Biochemist: A phenylalanine sits on a loop of YjbR from Amycolatopsis, with a histidine just before it and two arginines just after. That loop borders the site for a 68-residue minibinder.

The target sequence is: MTDLEDLREIVLTLPATTEGTHFRRPAYLVDRRSFVGVQDDGRVSLTMAADQVAGVVAEDPAALAEVRRGDTPVGVTVELAKVDRARLAELVELSWRSKAPRRLLADREAGRRAGCGRAERRAR

The starting binder is: GFLANPTPEQLVAVIERYRRRGVPFSPHEERVAREFEEAVRRGAPPAEIERLRRKIVAVLFAIAIFLN

Structure prediction before any mutation:
């Protein structure tokens, strides 16, 4: 399944991501905002849009758990050993989108749809 | 990231700052925070401070990730 090195590789493919720490624990940021954190027990915290959390957890409740602040879903935790790399990449993408500024979201959408013209398009 | 290896006093200061900002603590998080603050205030043994430090760091980390 996946480990912390898989997580790091996946996260650092995303635009404007950086590696940091909070309280001696690894964290990843997009722009200036944290969206991934590694807990002391090795589980991974991912921020996520409130309207996506329940559905994402329902797809894999053995590997994922909901995180709430009060009555509001704010993200998920992931047991890396229970997900494959493709699924982890999907979850990280959702997490990144939950915190990325609108400009980066628009660039990401345009690049994914255009495919082969991505680099030339950004230069314009 | 300003707190790569915070002292117990620095952690108490983070707790107090979060409270002033109105950050909501769950009942569990509040118990962890109060227990840590009490231990620091009374000068508990280093082993007890370190055990409680791990708990409060987990709480503050979750807040830093999800409430930014």
């Amino acid at each position: 399944m996946t480990d912390l090195e898989d997580l790091r590789e996946i996260v650092l493919t995303l635009p404007a991501t950086t590696e940091g720490t909070h309280f001696r624990r690894p964290a990843y940021l997009v722009d200036r905002r944290s969206f991934v954190g590694v807990q002391d027990d090795g589980r991974v915290s991912l921020t996520m849009a409130a309207d996506q959390v329940a559905g994402v957890v329902a797809e894999d409740p053995a590997a994922l758990a909901e995180v709430r602040r009060g009555d509001t879903p704010v993200g998920v935790t992931v047991e890396l050993a229970k997900v494959d790399r493709a699924r982890l990449a999907e979850l990280v993408e959702l997490s990144w989108r939950s915190k990325a500024p609108r400009r980066l979201l628009a660039d990401r959408e345009a690049g994914r749809r255009a495919g082969c013209g991505r680099a030339e398009r950004r230069a314009r | 990231g300003f707190l790569a290896n915070p002292t117990p006093e620095q952690l108490v200061a983070v707790i107090e700052r979060y409270r002033r900002r109105g950050v909501p603590f769950s009942p569990h998080e509040e118990r962890v925070a109060r227990e840590f603050e009490e231990a620091v205030r009374r000068g508990a043994p280093p082993a007890e401070i370190e055990r409680l430090r791990r708990k409060i760091v987990a709480v503050l980390f979750a807040i830093a990730i999800f409430l930014n």

Structural biologist: That residue is the target's Phe23, and the binder's third helix lies against it and the neighbouring strands. All structures and effects on binding here come from computational prediction, not measurement.

Biochemist: Each trial alters the best design so far. What does I65D do in the binder's third helix?

Structural biologist: It is predicted to diminish binding greatly. Ile65 rests against the target's His22 and Gly37, and with aspartate the binder cannot be placed reliably. Burying a charge against a glycine surface is probably costly.

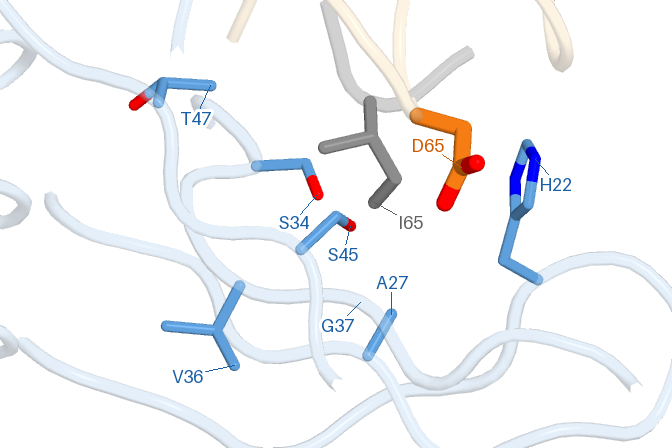
I65D is shown near the target's His22, Val36 and Gly37, with the old side chain gray, the new one orange and target residues blue. Each close-up shows one of several predicted models, with close polar atoms joined by dashes; the text counts only contacts that most of the models share.

Biochemist: And I65L?

Structural biologist: A poorer predicted binder, again without a dependable placement. Leucine is just as nonpolar, so the fit over the target's Gly37 may depend on isoleucine's branching close to the backbone.

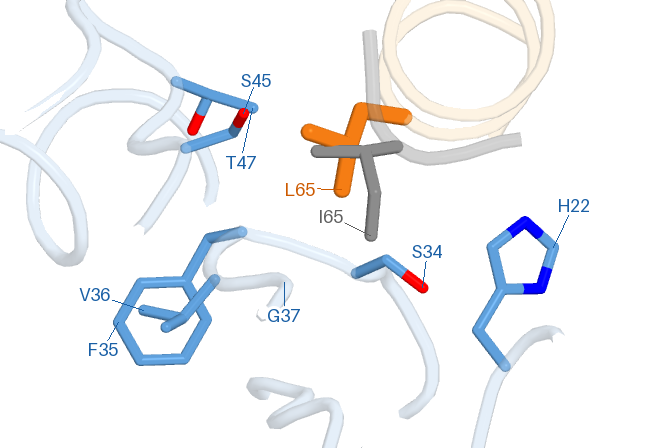
I65L is shown with the target's His22, Val36 and Gly37.

Biochemist: What about F2P, in the binder's opening loop?

Structural biologist: It comes out ahead in the prediction and is kept. Neither residue touches the target consistently, so the contacts don't explain the gain.

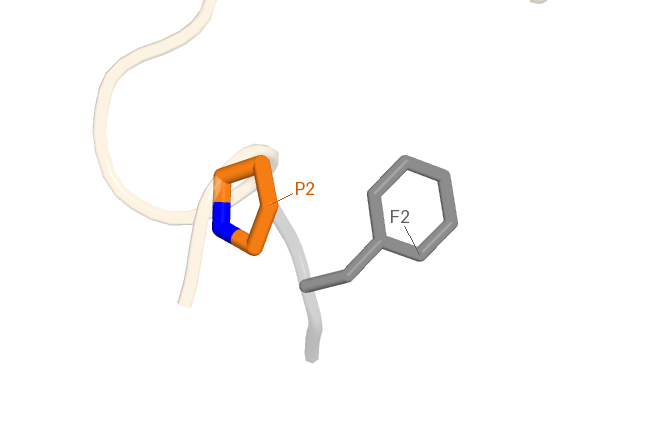
F2P is shown with the old binder overlaid on the new pose and no target residue close enough to draw.

Biochemist: How does F66L fare, late in the third helix?

Structural biologist: It brings a large predicted loss. Phe66 covers the target's Ser45, Thr47, Val67 and Val74, whereas the leucine version has no trustworthy pose. A broad, flat ring probably suits that strand surface better.

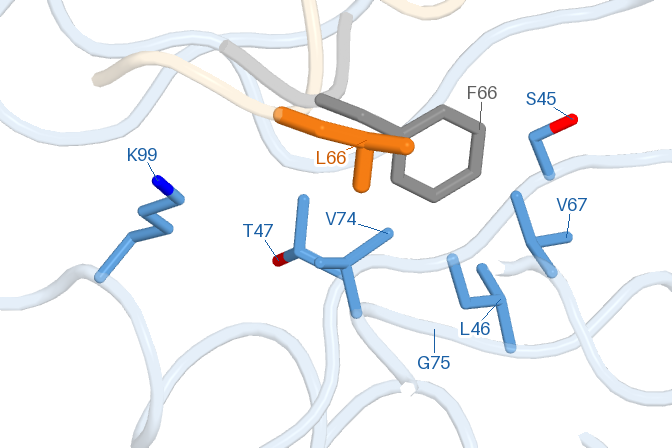
F66L is shown with the target's Ser45, Thr47, Val67 and Val74.

Biochemist: And L11T+A58K, in the first and third helices?

Structural biologist: The pair comes out behind in the prediction. Leu11 leans on the target's Phe23 and Ala58 grazes its Arg25, but neither replacement holds a contact. The binder's Phe61 also leaves Arg25. Less nonpolar cover for Phe23 could matter, though the two effects can't be separated.

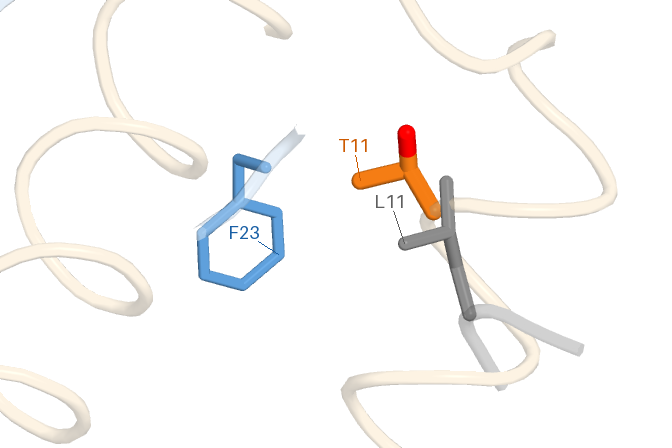
L11T is shown beside the target's Phe23.

Biochemist: What happens with I65L+L67K, near the binder's tail?

Structural biologist: It is a much poorer predicted binder. Ile65 meets the target's Gly37 and Leu67 its Arg69, and afterwards the placement is uncertain. The drop exceeds that of I65L alone, perhaps because lysine brings positive charge toward an arginine.

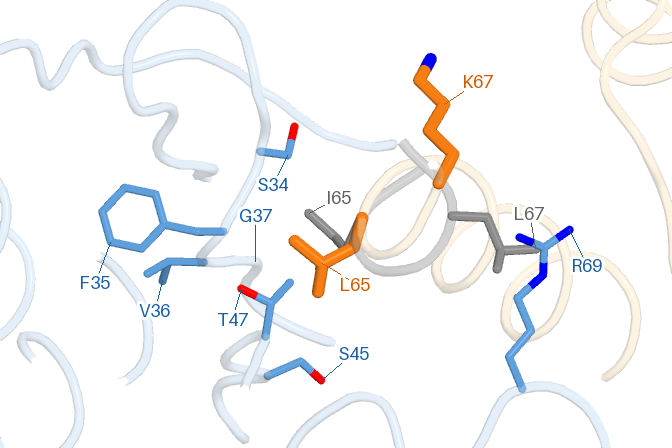
I65L+L67K is shown with the target's Val36, Gly37 and Arg69.

Biochemist: What about P24M+L60W+F61Y+F66L, spanning a loop and the third helix?

Structural biologist: A predicted loss, with the binder shifting position. Its residue 24 trades a backbone hydrogen bond to the target's Arg69 for one to Arg68. Trp60 loses leucine's contact with the target's Phe23, while Tyr61 moves onto that ring, leaving the target's His22, Arg25, Gly37 and Val38. Leu66 stays on the strands, but the binder's Glu29 loses its salt bridge to Arg69. No single replacement can be blamed.

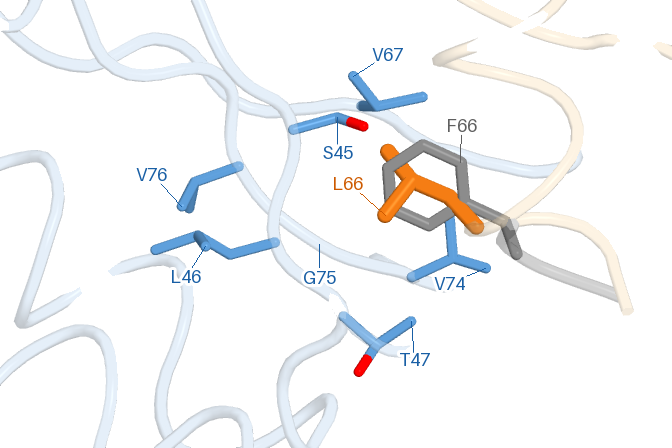
F66L is shown with the target's Ser45, Leu46, Thr47, Val67 and Gly75.

Biochemist: And N5E+N68D, at opposite ends of the binder?

Structural biologist: They are predicted to boost binding, and both carry forward. Glu5 keeps asparagine's contact with the target's Arg24 and adds a salt bridge to Arg25, while the backbone of the binder's Leu3 hydrogen-bonds to Arg24. Residue 68 only brushes the target's Arg33 and Lys99, before and after. Acids plausibly suit these basic surroundings, though neither is tested alone.

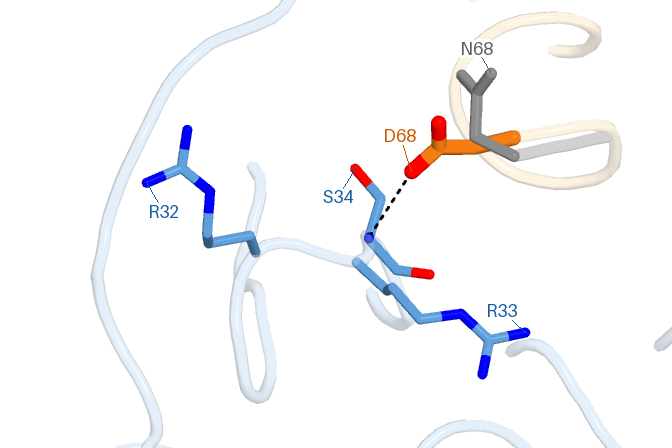
N68D is shown with the target's Arg32, Arg33 and Ser34.

Biochemist: How about E5P+L60F?

Structural biologist: That falls far behind in the prediction. Glu5 engages the target's Arg24 and Arg25, and Leu60 its Phe23, but the variant finds no convincing position. Proline removes the charge and restricts the loop, while phenylalanine may crowd Phe23. Either could be responsible.

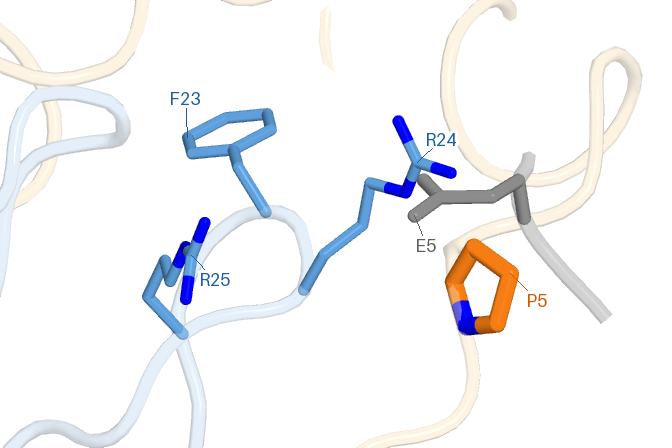
E5P is shown with the target's Phe23, Arg24 and Arg25.

Biochemist: What does V57E do, in the third helix?

Structural biologist: It gives a predicted gain and joins the best design so far. Valine touches the target's Phe23 and Arg25, while glutamate keeps Phe23 and forms a salt bridge with Arg24. Its methylene groups can apparently lie against the ring as its charged tip reaches the arginine.

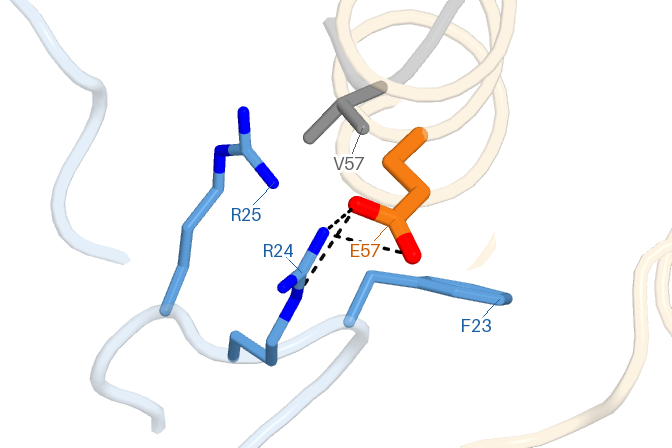
V57E is shown with the target's Phe23, Arg24 and Arg25.

Biochemist: And E57D, one carbon shorter?

Structural biologist: It is predicted to diminish binding. Aspartate keeps both the Phe23 contact and the Arg24 salt bridge, so the local contacts don't explain it. Farther off, the backbone of the binder's Phe66 loses a hydrogen bond to the target's Lys99.

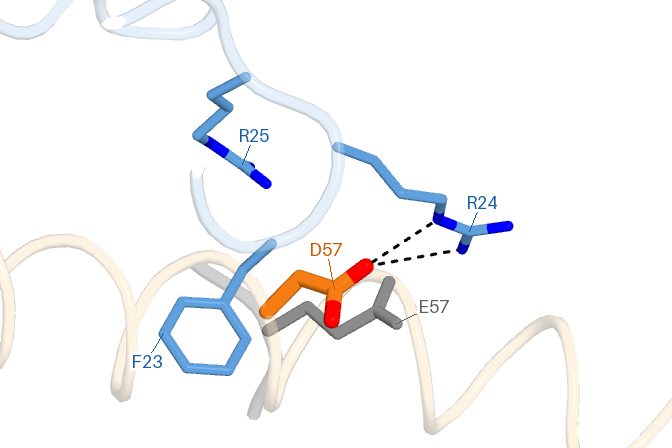
E57D is shown with the target's Phe23, Arg24 and Arg25.

Biochemist: What comes of E5N+E57D+F61H+A62F?

Structural biologist: A far better predicted binder, so all four are kept. His61 gives up the target's Phe23, retains His22, Arg25, Gly37 and Val38, and hydrogen-bonds to the backbone of its Pro26, which phenylalanine's ring cannot do. Phe62 lies against the target's Val67 and Arg69, where alanine hardly reaches Arg69. Asn5 meets the target's Arg24, which Glu5 by now only skims, and Asp57 keeps its salt bridge.

The binder's opening loop also settles in, with Pro2 against the target's His22 and Phe23, and Leu3 pairing backbones with Phe23. The credit belongs to the combination, especially as E57D alone is unfavorable.

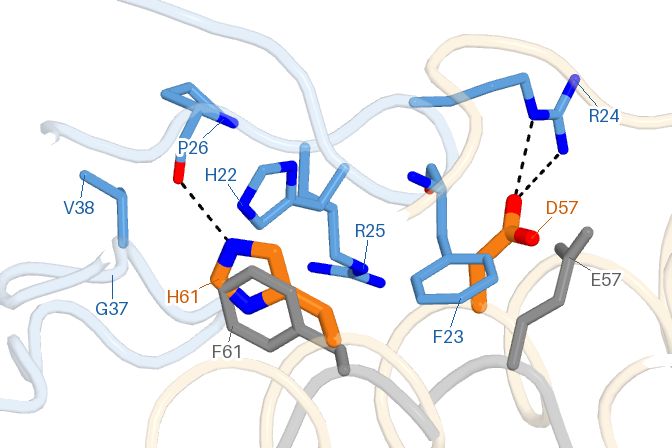
F61H+E57D is shown with the target's His22, Phe23, Arg24, Arg25 and Pro26.

Biochemist: And R53Y+A58K, both in the third helix?

Structural biologist: A large predicted loss. Tyr53 replaces a like-charge encounter with the target's Arg24 by a hydrogen bond, and Lys58, like alanine, scarcely reaches its Arg25. However, the binder's Asp57 switches its salt bridge from Arg24 to Arg25, and His61 loses the target's His22. That rearrangement may outweigh any relief of repulsion.

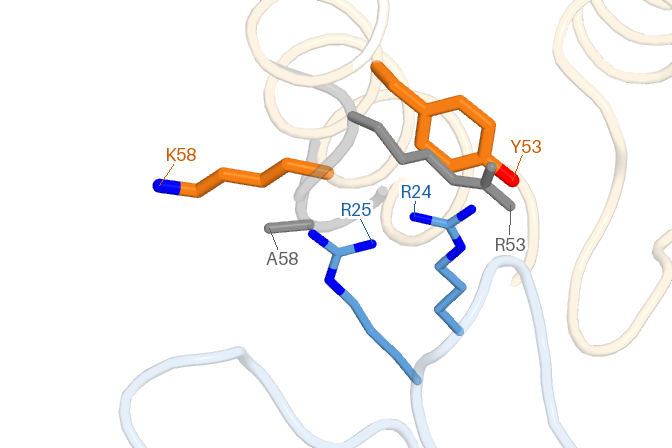
R53Y+A58K is shown with the target's Arg24 and Arg25.

Biochemist: What about D57V, restoring the starting residue?

Structural biologist: It is predicted to diminish binding sharply. Valine touches the target's Arg25 but loses Phe23 and the Arg24 salt bridge, and the binder's Pro2 and Leu3 let go of Phe23 too. Together with V57E, this suggests that an acid here helps hold the target's loop.

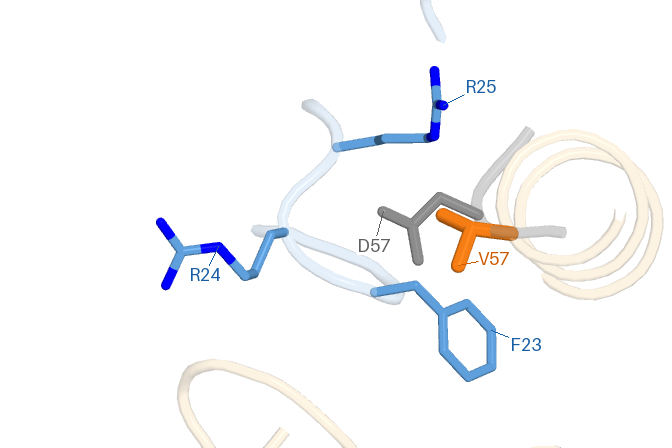
D57V is shown with the target's Phe23, Arg24 and Arg25.

Biochemist: How does R53E+L60V do?

Structural biologist: It comes out behind in the prediction. Glu53 turns the like-charge encounter into a salt bridge with the target's Arg24, but the binder's Glu50 loses its own bridge there, so little may be gained. Val60 still touches the target's Phe23, though valine is shorter than leucine and less suited to a helix. The trial doesn't separate these effects.

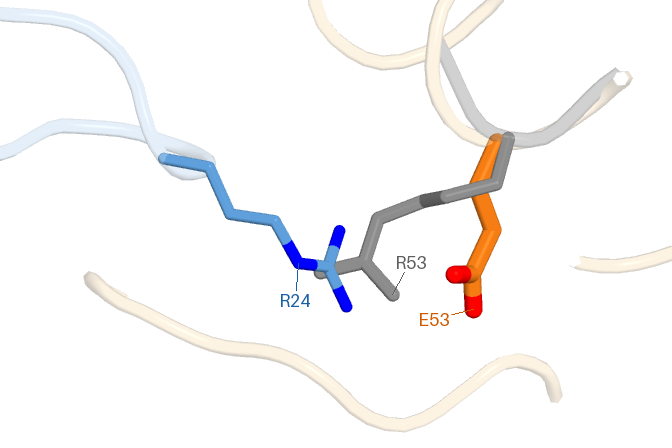
R53E is shown beside the target's Arg24.

Biochemist: And L3V+H61M, in the binder's opening loop and third helix?

Structural biologist: The result is a much poorer predicted binder. Val3 preserves leucine's backbone pairing with the target's Phe23. Met61 stays against the target's Arg25, Gly37 and Val38 and reaches Gln39, but loses histidine's contact with His22 and its hydrogen bond to the Pro26 backbone. The binder's Ile65 also leaves the target's Val36. Methionine's side chain cannot donate that hydrogen bond, which may explain the loss, though neither replacement is tested alone.

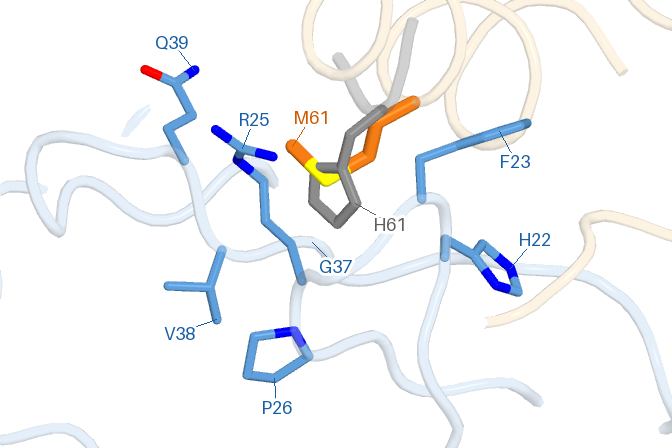
H61M is shown with the target's His22, Arg25, Pro26, Gly37, Val38 and Gln39.

Biochemist: Which design is best overall?

Structural biologist: The one carrying F2P+V57D+F61H+A62F+N68D relative to the start. It is a far better predicted binder, with a confidently modelled interface.

Its sequence is: GPLANPTPEQLVAVIERYRRRGVPFSPHEERVAREFEEAVRRGAPPAEIERLRRKIDAVLHFIAIFLD

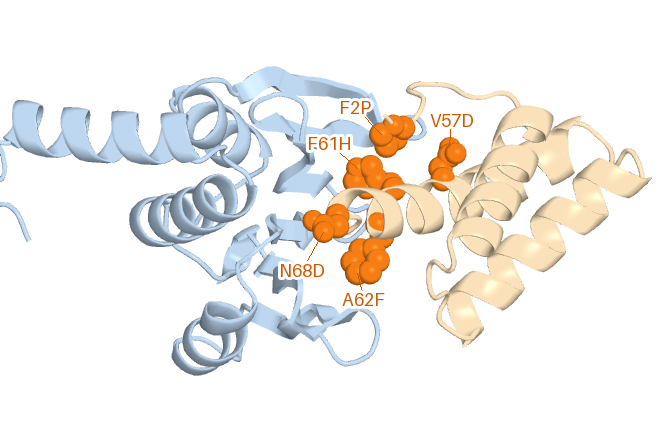
The whole final complex is shown with the target pale blue, the binder pale orange and the side chains that differ from the start as orange spheres.

Biochemist: So what does this target want from a binder?

Structural biologist: The predictions favor surrounding the target's Phe23 with nonpolar residues, here the binder's Pro2, Pro6, Leu11, Val14 and Leu60, and pairing the target's Arg24 with an acid at binder position 57. Glutamate wins the direct comparison there, although the best design carries aspartate. Along the target's strands, they favor the binder's Ile65 over Gly37 and its aromatic Phe66 over Ser45, Thr47, Val67 and Val74. As part of a combination, they also favor a hydrogen-bonding histidine at 61 and a phenylalanine at 62, the latter beside the target's Arg69, which the binder's Glu29 holds in a salt bridge.

They disfavor aspartate or even leucine at 65, leucine at 66 and valine at 57. Every design that adds lysine near the target's arginines, or replaces the binder's Leu60 or Arg53, also falls behind in the prediction, though those replacements are only seen alongside others.